# Reading side-chain substitutions in a minibinder for a Coriobacteriia protein

The target is a predicted secreted protein from Coriobacteriia, possibly just one domain of it. The site is a patch of short helices and loops, faced by a 75-residue minibinder with two helices.

Target sequence: MDTETHRIAIVAHCLLNRETKVRGLAHGPGAHPLVHGLLGQGTGVVQLPCPEASYLGMNRWGMTYEQYDVPAFRRHCAEILRPTVETLEALHRDGAEIASVIGVDGSPNCGVAWTCRGYAGGEPEDVYGLDGEPQKAARVAGLGIFFEILKEMLDEAGIEACFEAVPEESL

Starting binder: SRRELRRLIREYRRVRNILRRQLMSMMAQYRKLKKNGDEESAEIIEKNIFKFIRVKKKILRTFENRIRKLQKELA

Predicted starting complex, target first:
Amino acid sequence: MDTETHRIAIVAHCLLNRETKVRGLAHGPGAHPLVHGLLGQGTGVVQLPCPEASYLGMNRWGMTYEQYDVPAFRRHCAEILRPTVETLEALHRDGAEIASVIGVDGSPNCGVAWTCRGYAGGEPEDVYGLDGEPQKAARVAGLGIFFEILKEMLDEAGIEACFEAVPEESL
Amino acid sequence: SRRELRRLIREYRRVRNILRRQLMSMMAQYRKLKKNGDEESAEIIEKNIFKFIRVKKKILRTFENRIRKLQKELA
């Protein structure tokens, strides 16, 4: 098949399947509207595995970056990413344009500009902080753990892509 | 007001349950790592568990103090 350009967007798992979010966090079922746009433009969509669901299952509470920052979890992230990165390497060698990697800002794993740190876990709006006031999301500049590992693996593969995100609140 | 007291007690109970479930999850992770012989990860989780226990206790004491204070004001 003769094609001019294969454009590919890599998306965090929950952008295509909001059912994988921690219970009660998704604003709707199915895919985020962004994905419909990508498909309508003829962009190929590569869905990342979900590191949280595959590690902890659906019966989990929200956790922070530092709560996930454990060698076993980092190894898990690399393990589940390997098949996807190998597919991306093949597409890259074949000339596909890997245009973007789209995460979820505020996520401890899939944040791009912002991740979350510095609180006790759980839903921030429902949990009081150490001073006894309602906890707010503690946004900190930087990639989430899963996206750190993904970026390292893509860099090793010679694949440069624009990292972007939607706000977690939009899911 | 007594309405405010009831709301605060409900929030306390909800937060307590959230914190307990989180601790149970961390303990489950620890047990799995020890069973698998992953001592490095287990040590980190253990430190996180001790830190979380201290944080959990402080959060709950803060709620209890607020409840106690409001109960005195309504007495």

All structures and binding outcomes here come from computation rather than measurement. Substitutions are always in the binder, and each design is compared with the template, meaning the best design so far.

## 1. Q29->G

When Q29->G is applied, binding is predicted to weaken. Q29, in helix 1, rests against target L56, and the variant has no reliable pose. Glycine removes the side chain and favors helices poorly, either of which could matter.

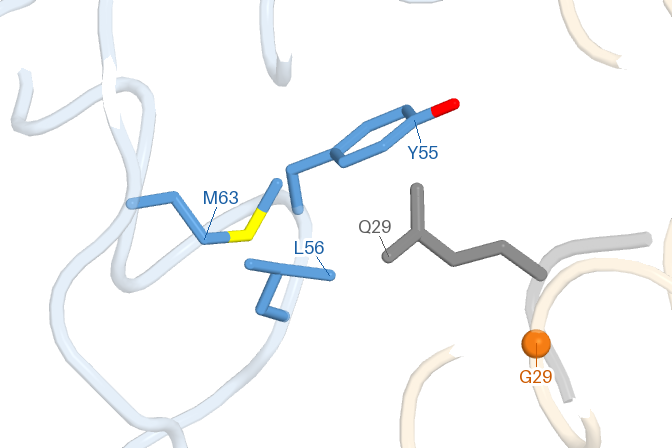
Q29->G on the template's pose near target Y55, L56 and M63, with the old side chain gray, the new residue orange and the target's residues blue. Only one of the repeated predictions is pictured each time, with dashes for its possible hydrogen bonds; a bond that most other predictions lack is treated as absent in the text.

## 2. S41->T

Let's talk about S41->T, which hurts predicted binding. S41, in helix 2, hydrogen-bonds to the backbone of target A72. Threonine keeps a hydroxyl, yet the model cannot place the variant confidently, so the added methyl may crowd this spot.

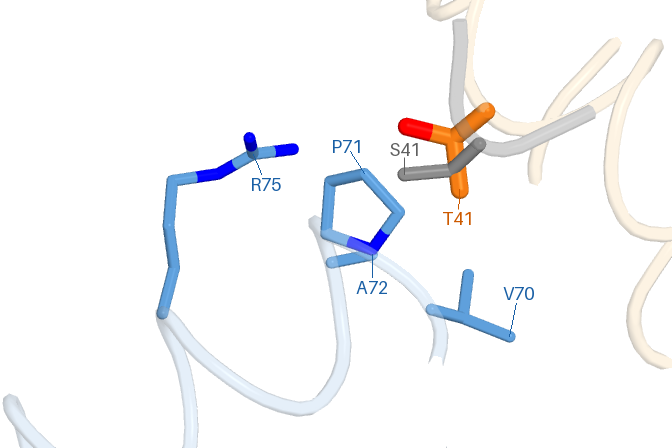
S41->T on the template's pose, near target V70, P71 and A72.

## 3. E40->K, I59->E, R66->K

With E40->K, I59->E and R66->K, computed binding deteriorates. In helix 2, E40 lies against target P71 and I59 against target Y128, while R66 has no consistent partner. The new pose is uncertain. Putting a charge into a hydrophobic contact at 59 is a plausible cost, but it isn't tested alone.

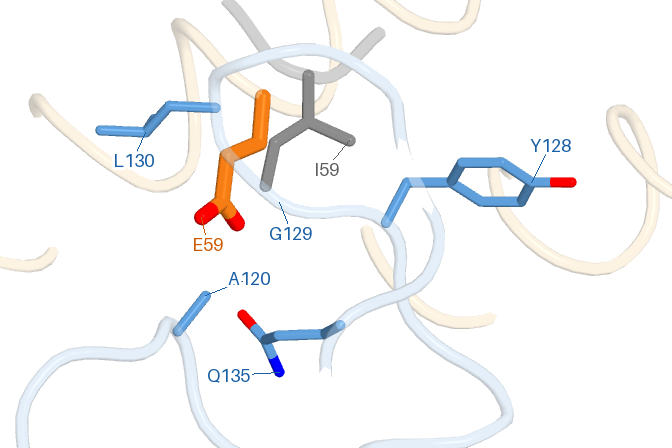
I59->E on the template's pose, near target A120, Y128 and Q135.

## 4. I44->N

The calculation for I44->N gives weaker binding. I44, in helix 2, sits against the nonpolar ring of target P71. No dependable pose emerges with asparagine, whose polar amide is probably a poor match for that surface.

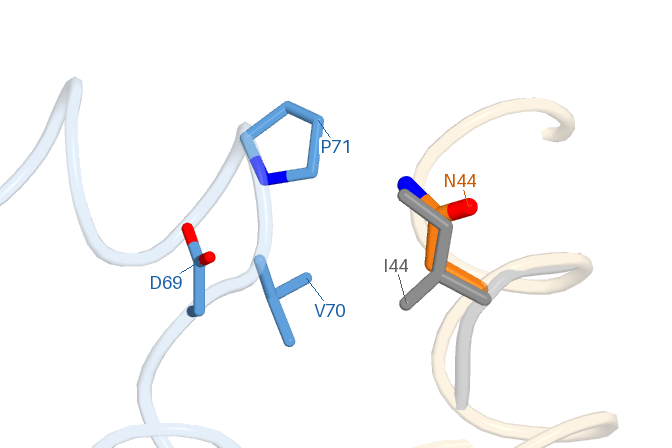
I44->N on the template's pose, near target D69, V70 and P71.

## 5. I44->F, V55->M, F63->V

The design with I44->F, V55->M and F63->V is expected to bind more weakly than the template. Within helix 2, I44 meets target P71, V55 grazes target A120 and F63 makes no lasting target contact. All stay hydrophobic, yet the pose becomes unreliable. Shape may matter, though no single substitution can be blamed.

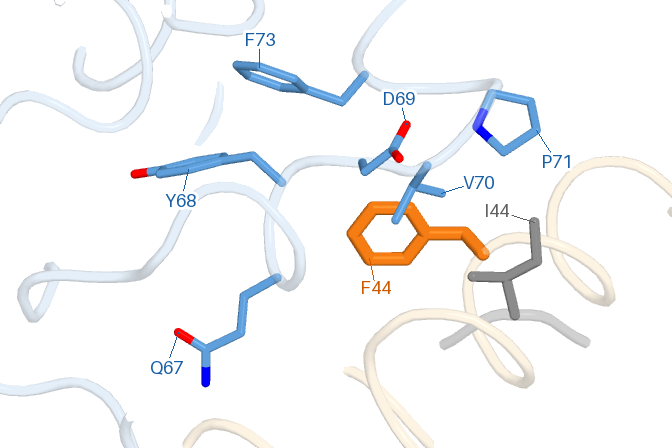
I44->F on the template's pose, near target V70, P71 and F73.

## 6. V15->T, I18->P, K72->R

When V15->T, I18->P and K72->R are applied, predicted binding strengthens. In helix 1, V15 brushes target D126 and V127, whereas T15 brushes target K136. I18 lies against target W61, while P18 only skims W61 and K136. Position 72, in helix 2, has no regular partner either way.

The binder also shifts, bringing its Q22 against target Q67. Proline tends to bend helices and might encourage that move, but the credit belongs to the set. All three substitutions enter the template.

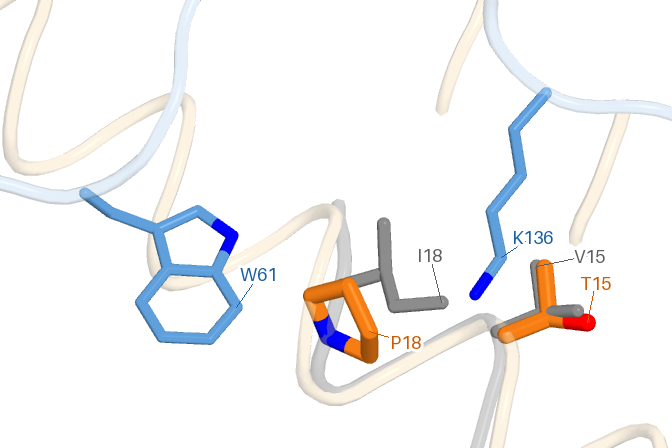
I18->P and V15->T, with the old binder laid onto the new pose, near target W61 and K136.

## 7. R7->I

Now take R7->I, which badly hurts predicted binding. R7, in helix 1, has no persistent contact with the target, yet the variant cannot be placed reliably. The contacts don't explain this result.

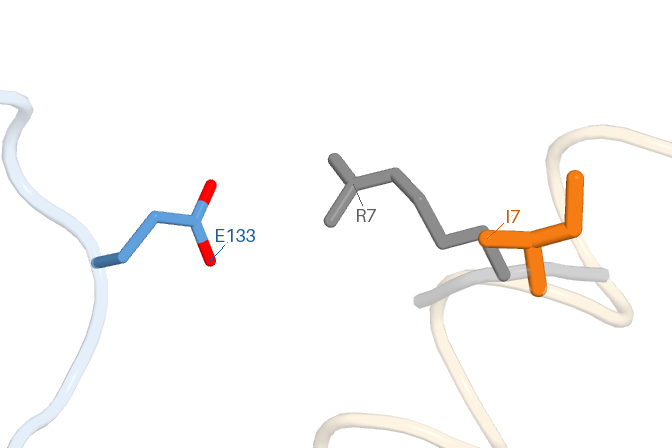
R7->I on the template's pose, with target E133.

## 8. K32->V

With K32->V, modelled binding deteriorates sharply. K32, in helix 1, lies along target Y55 and hydrogen-bonds to its backbone. Valine is shorter and has no side-chain donor, which likely explains why no convincing pose is found.

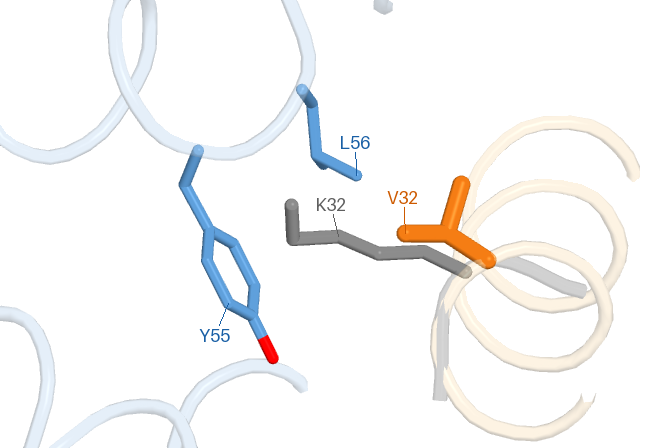
K32->V on the template's pose, near target Y55 and L56.

## 9. E11->A, K32->E, K58->E

The calculation for E11->A, K32->E and K58->E gives much weaker binding. E11, in helix 1, has no stable target partner, but K32 engages target Y55. K58, in helix 2, forms a salt bridge with target E123 and leans on P124.

The variant's pose is uncertain. Glutamate at 32 cannot donate lysine's hydrogen bond, and at 58 it could repel target E123, but these effects can't be separated.

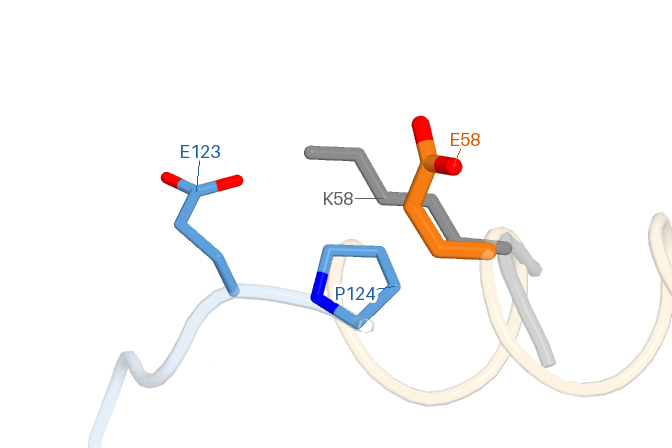
K58->E on the template's pose, near target E123 and P124.

## 10. K58->Y

The K58->Y design is predicted to bind more strongly than the template. Tyrosine gives up the salt bridge to target E123, keeps the contact with P124 and adds one with Y128. A broad ring against these target rings appears to be worth more than the charge pair. Y58 is carried forward.

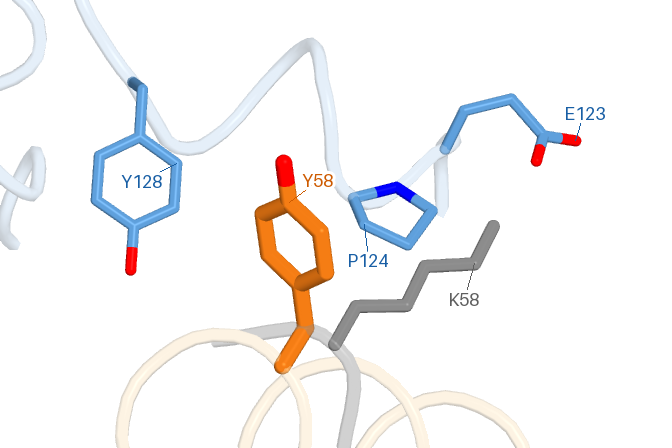
K58->Y beside target E123, P124 and Y128.

## 11. P18->L, R21->W, I44->Y

When P18->L, R21->W and I44->Y are applied, binding should weaken greatly, according to the model. In helix 1, P18 skims target W61 and R21 rests on it, while binder I44 covers target V70 and P71. No trustworthy pose results. Larger side chains may crowd these spots, or losing proline may undo the earlier shift.

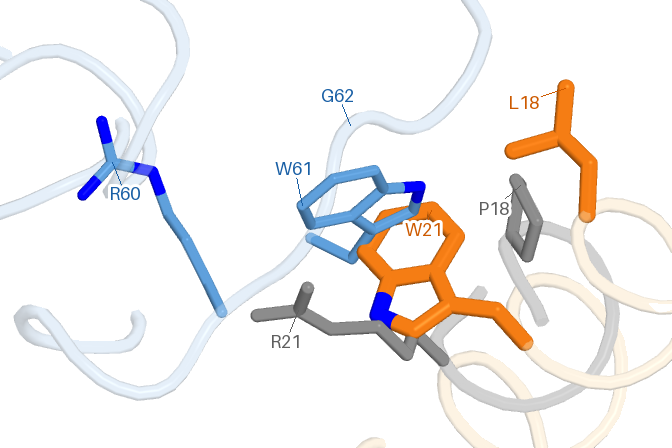
R21->W and P18->L on the template's pose, near target R60, W61 and G62.

## 12. D38->P

Let's look at D38->P, which severely hurts predicted binding. D38, in the loop between the binder's helices, forms a salt bridge with target R75. Proline removes the charge and restricts the backbone, and either might account for the unresolved pose.

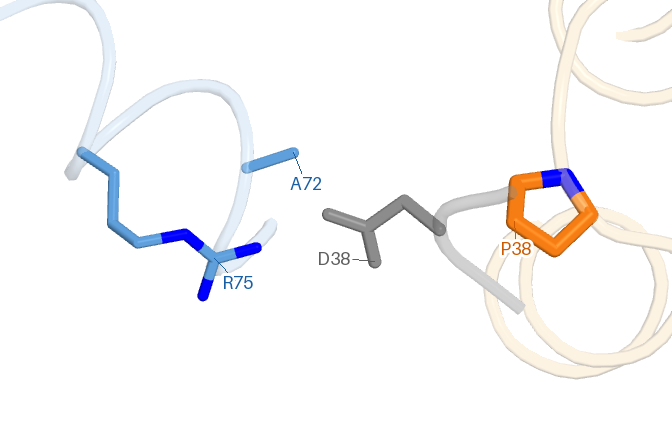
D38->P on the template's pose, near target A72 and R75.

## 13. I45->V

With I45->V, computed binding improves. Both side chains, in helix 2, sit against target V70, so the contacts don't show why. Being one carbon smaller, valine may let the helix settle more comfortably. V45 joins the template.

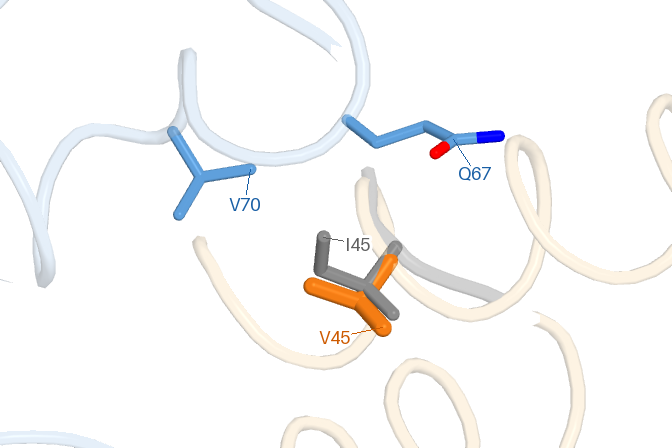
I45->V beside target Q67 and V70.

## 14. D38->N

The prediction for D38->N is much weaker binding. Asparagine is close to aspartate in size but cannot form the salt bridge with target R75, and the pose is again unreliable. Together with the proline result, this suggests that the loop needs the negative charge.

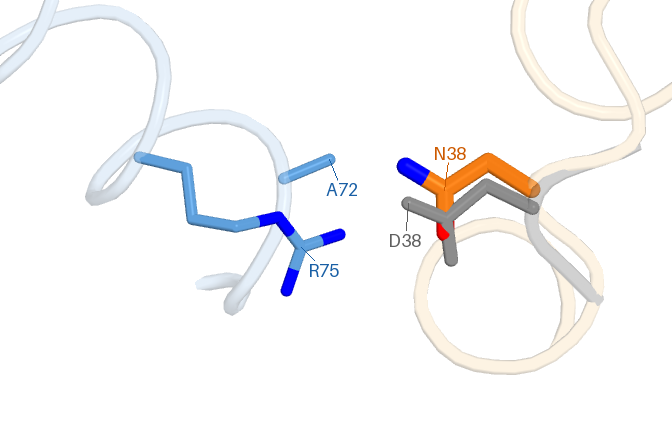
D38->N on the template's pose, near target A72 and R75.

## 15. F52->A

The F52->A design is expected to bind more weakly than the template. F52, in helix 2, lies against target Y119, whereas alanine only grazes target Q67. Losing the contact between aromatic rings is the likely cost.

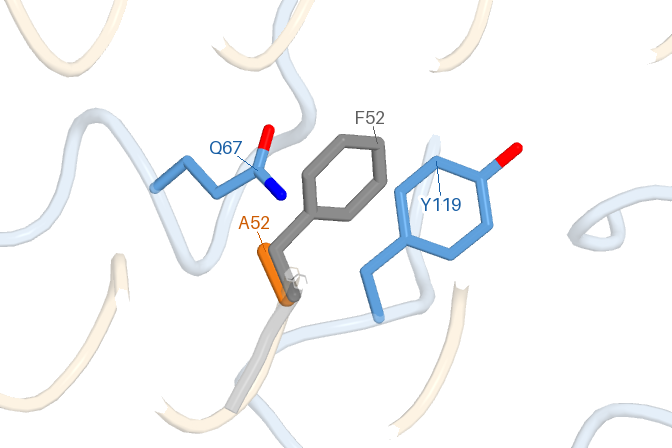
F52->A beside target Q67 and Y119.

## 16. R21->W, F52->L, I59->L

When R21->W, F52->L and I59->L are applied, predicted binding weakens greatly. The three positions keep their respective target partners, W61, Y119 and P134, and binder L19 gains a contact with Y119. The contacts therefore don't explain the drop. W21 appears in both this design and design 11, but never alone, so it remains only a suspect.

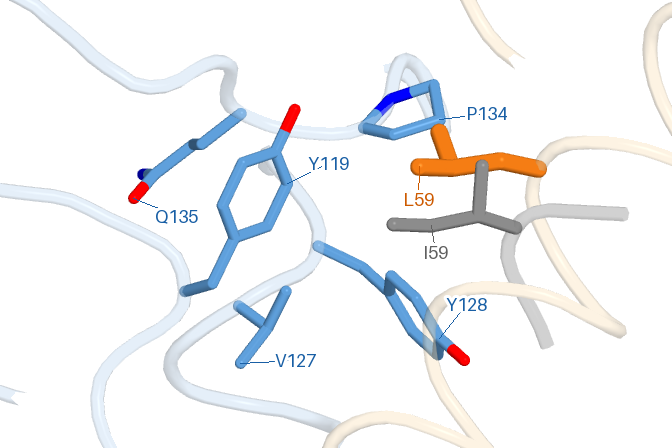
I59->L beside target Y119, Y128 and P134.

## What this target wants

The best design overall is design 13, which carries V15->T, I18->P, I45->V, K58->Y and K72->R. Its modelled interface is confident, and it is predicted to bind far better than the starting binder.

Final binder: SRRELRRLIREYRRTRNPLRRQLMSMMAQYRKLKKNGDEESAEIVEKNIFKFIRVKKYILRTFENRIRKLQRELA

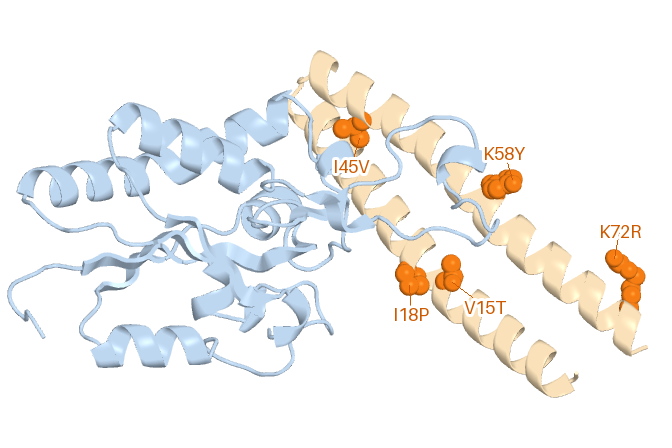
The final complex, with the target pale blue, the binder pale orange and the side chains that differ from the start shown as orange spheres.

Along helix 1, the predictions favor glutamine at 29 and a long lysine at 32, both against target Y55. In the final model, binder P18 and R21 rest on target W61, S25 hydrogen-bonds to its backbone, and Q22 and M26 meet target Q67. P18 is supported only together with T15 and R72.

Around the binder's loop, they favor an acidic D38 for target R75 and a small hydroxyl at S41 for target A72. Aliphatic I44 and V45 cover the target's V70 and P71 patch.

Farther along helix 2, they favor aromatic rings, with F52 against target Y119 and Y58 against target P124 and Y128. Binder V55 and I59 add hydrophobic contacts, T62 hydrogen-bonds to target Y128, and R66 pairs with target E133, though none of these four is tested alone.

The predictions argue against neutralizing binder position 38, cutting back 29, 32 or 52, branching 41 or putting a polar amide at 44. Aromatics at 21 or 44 and glutamate at 32, 58 or 59 fare poorly, but only appear in combinations. Binder R7 is also worth keeping, even without a consistent target partner.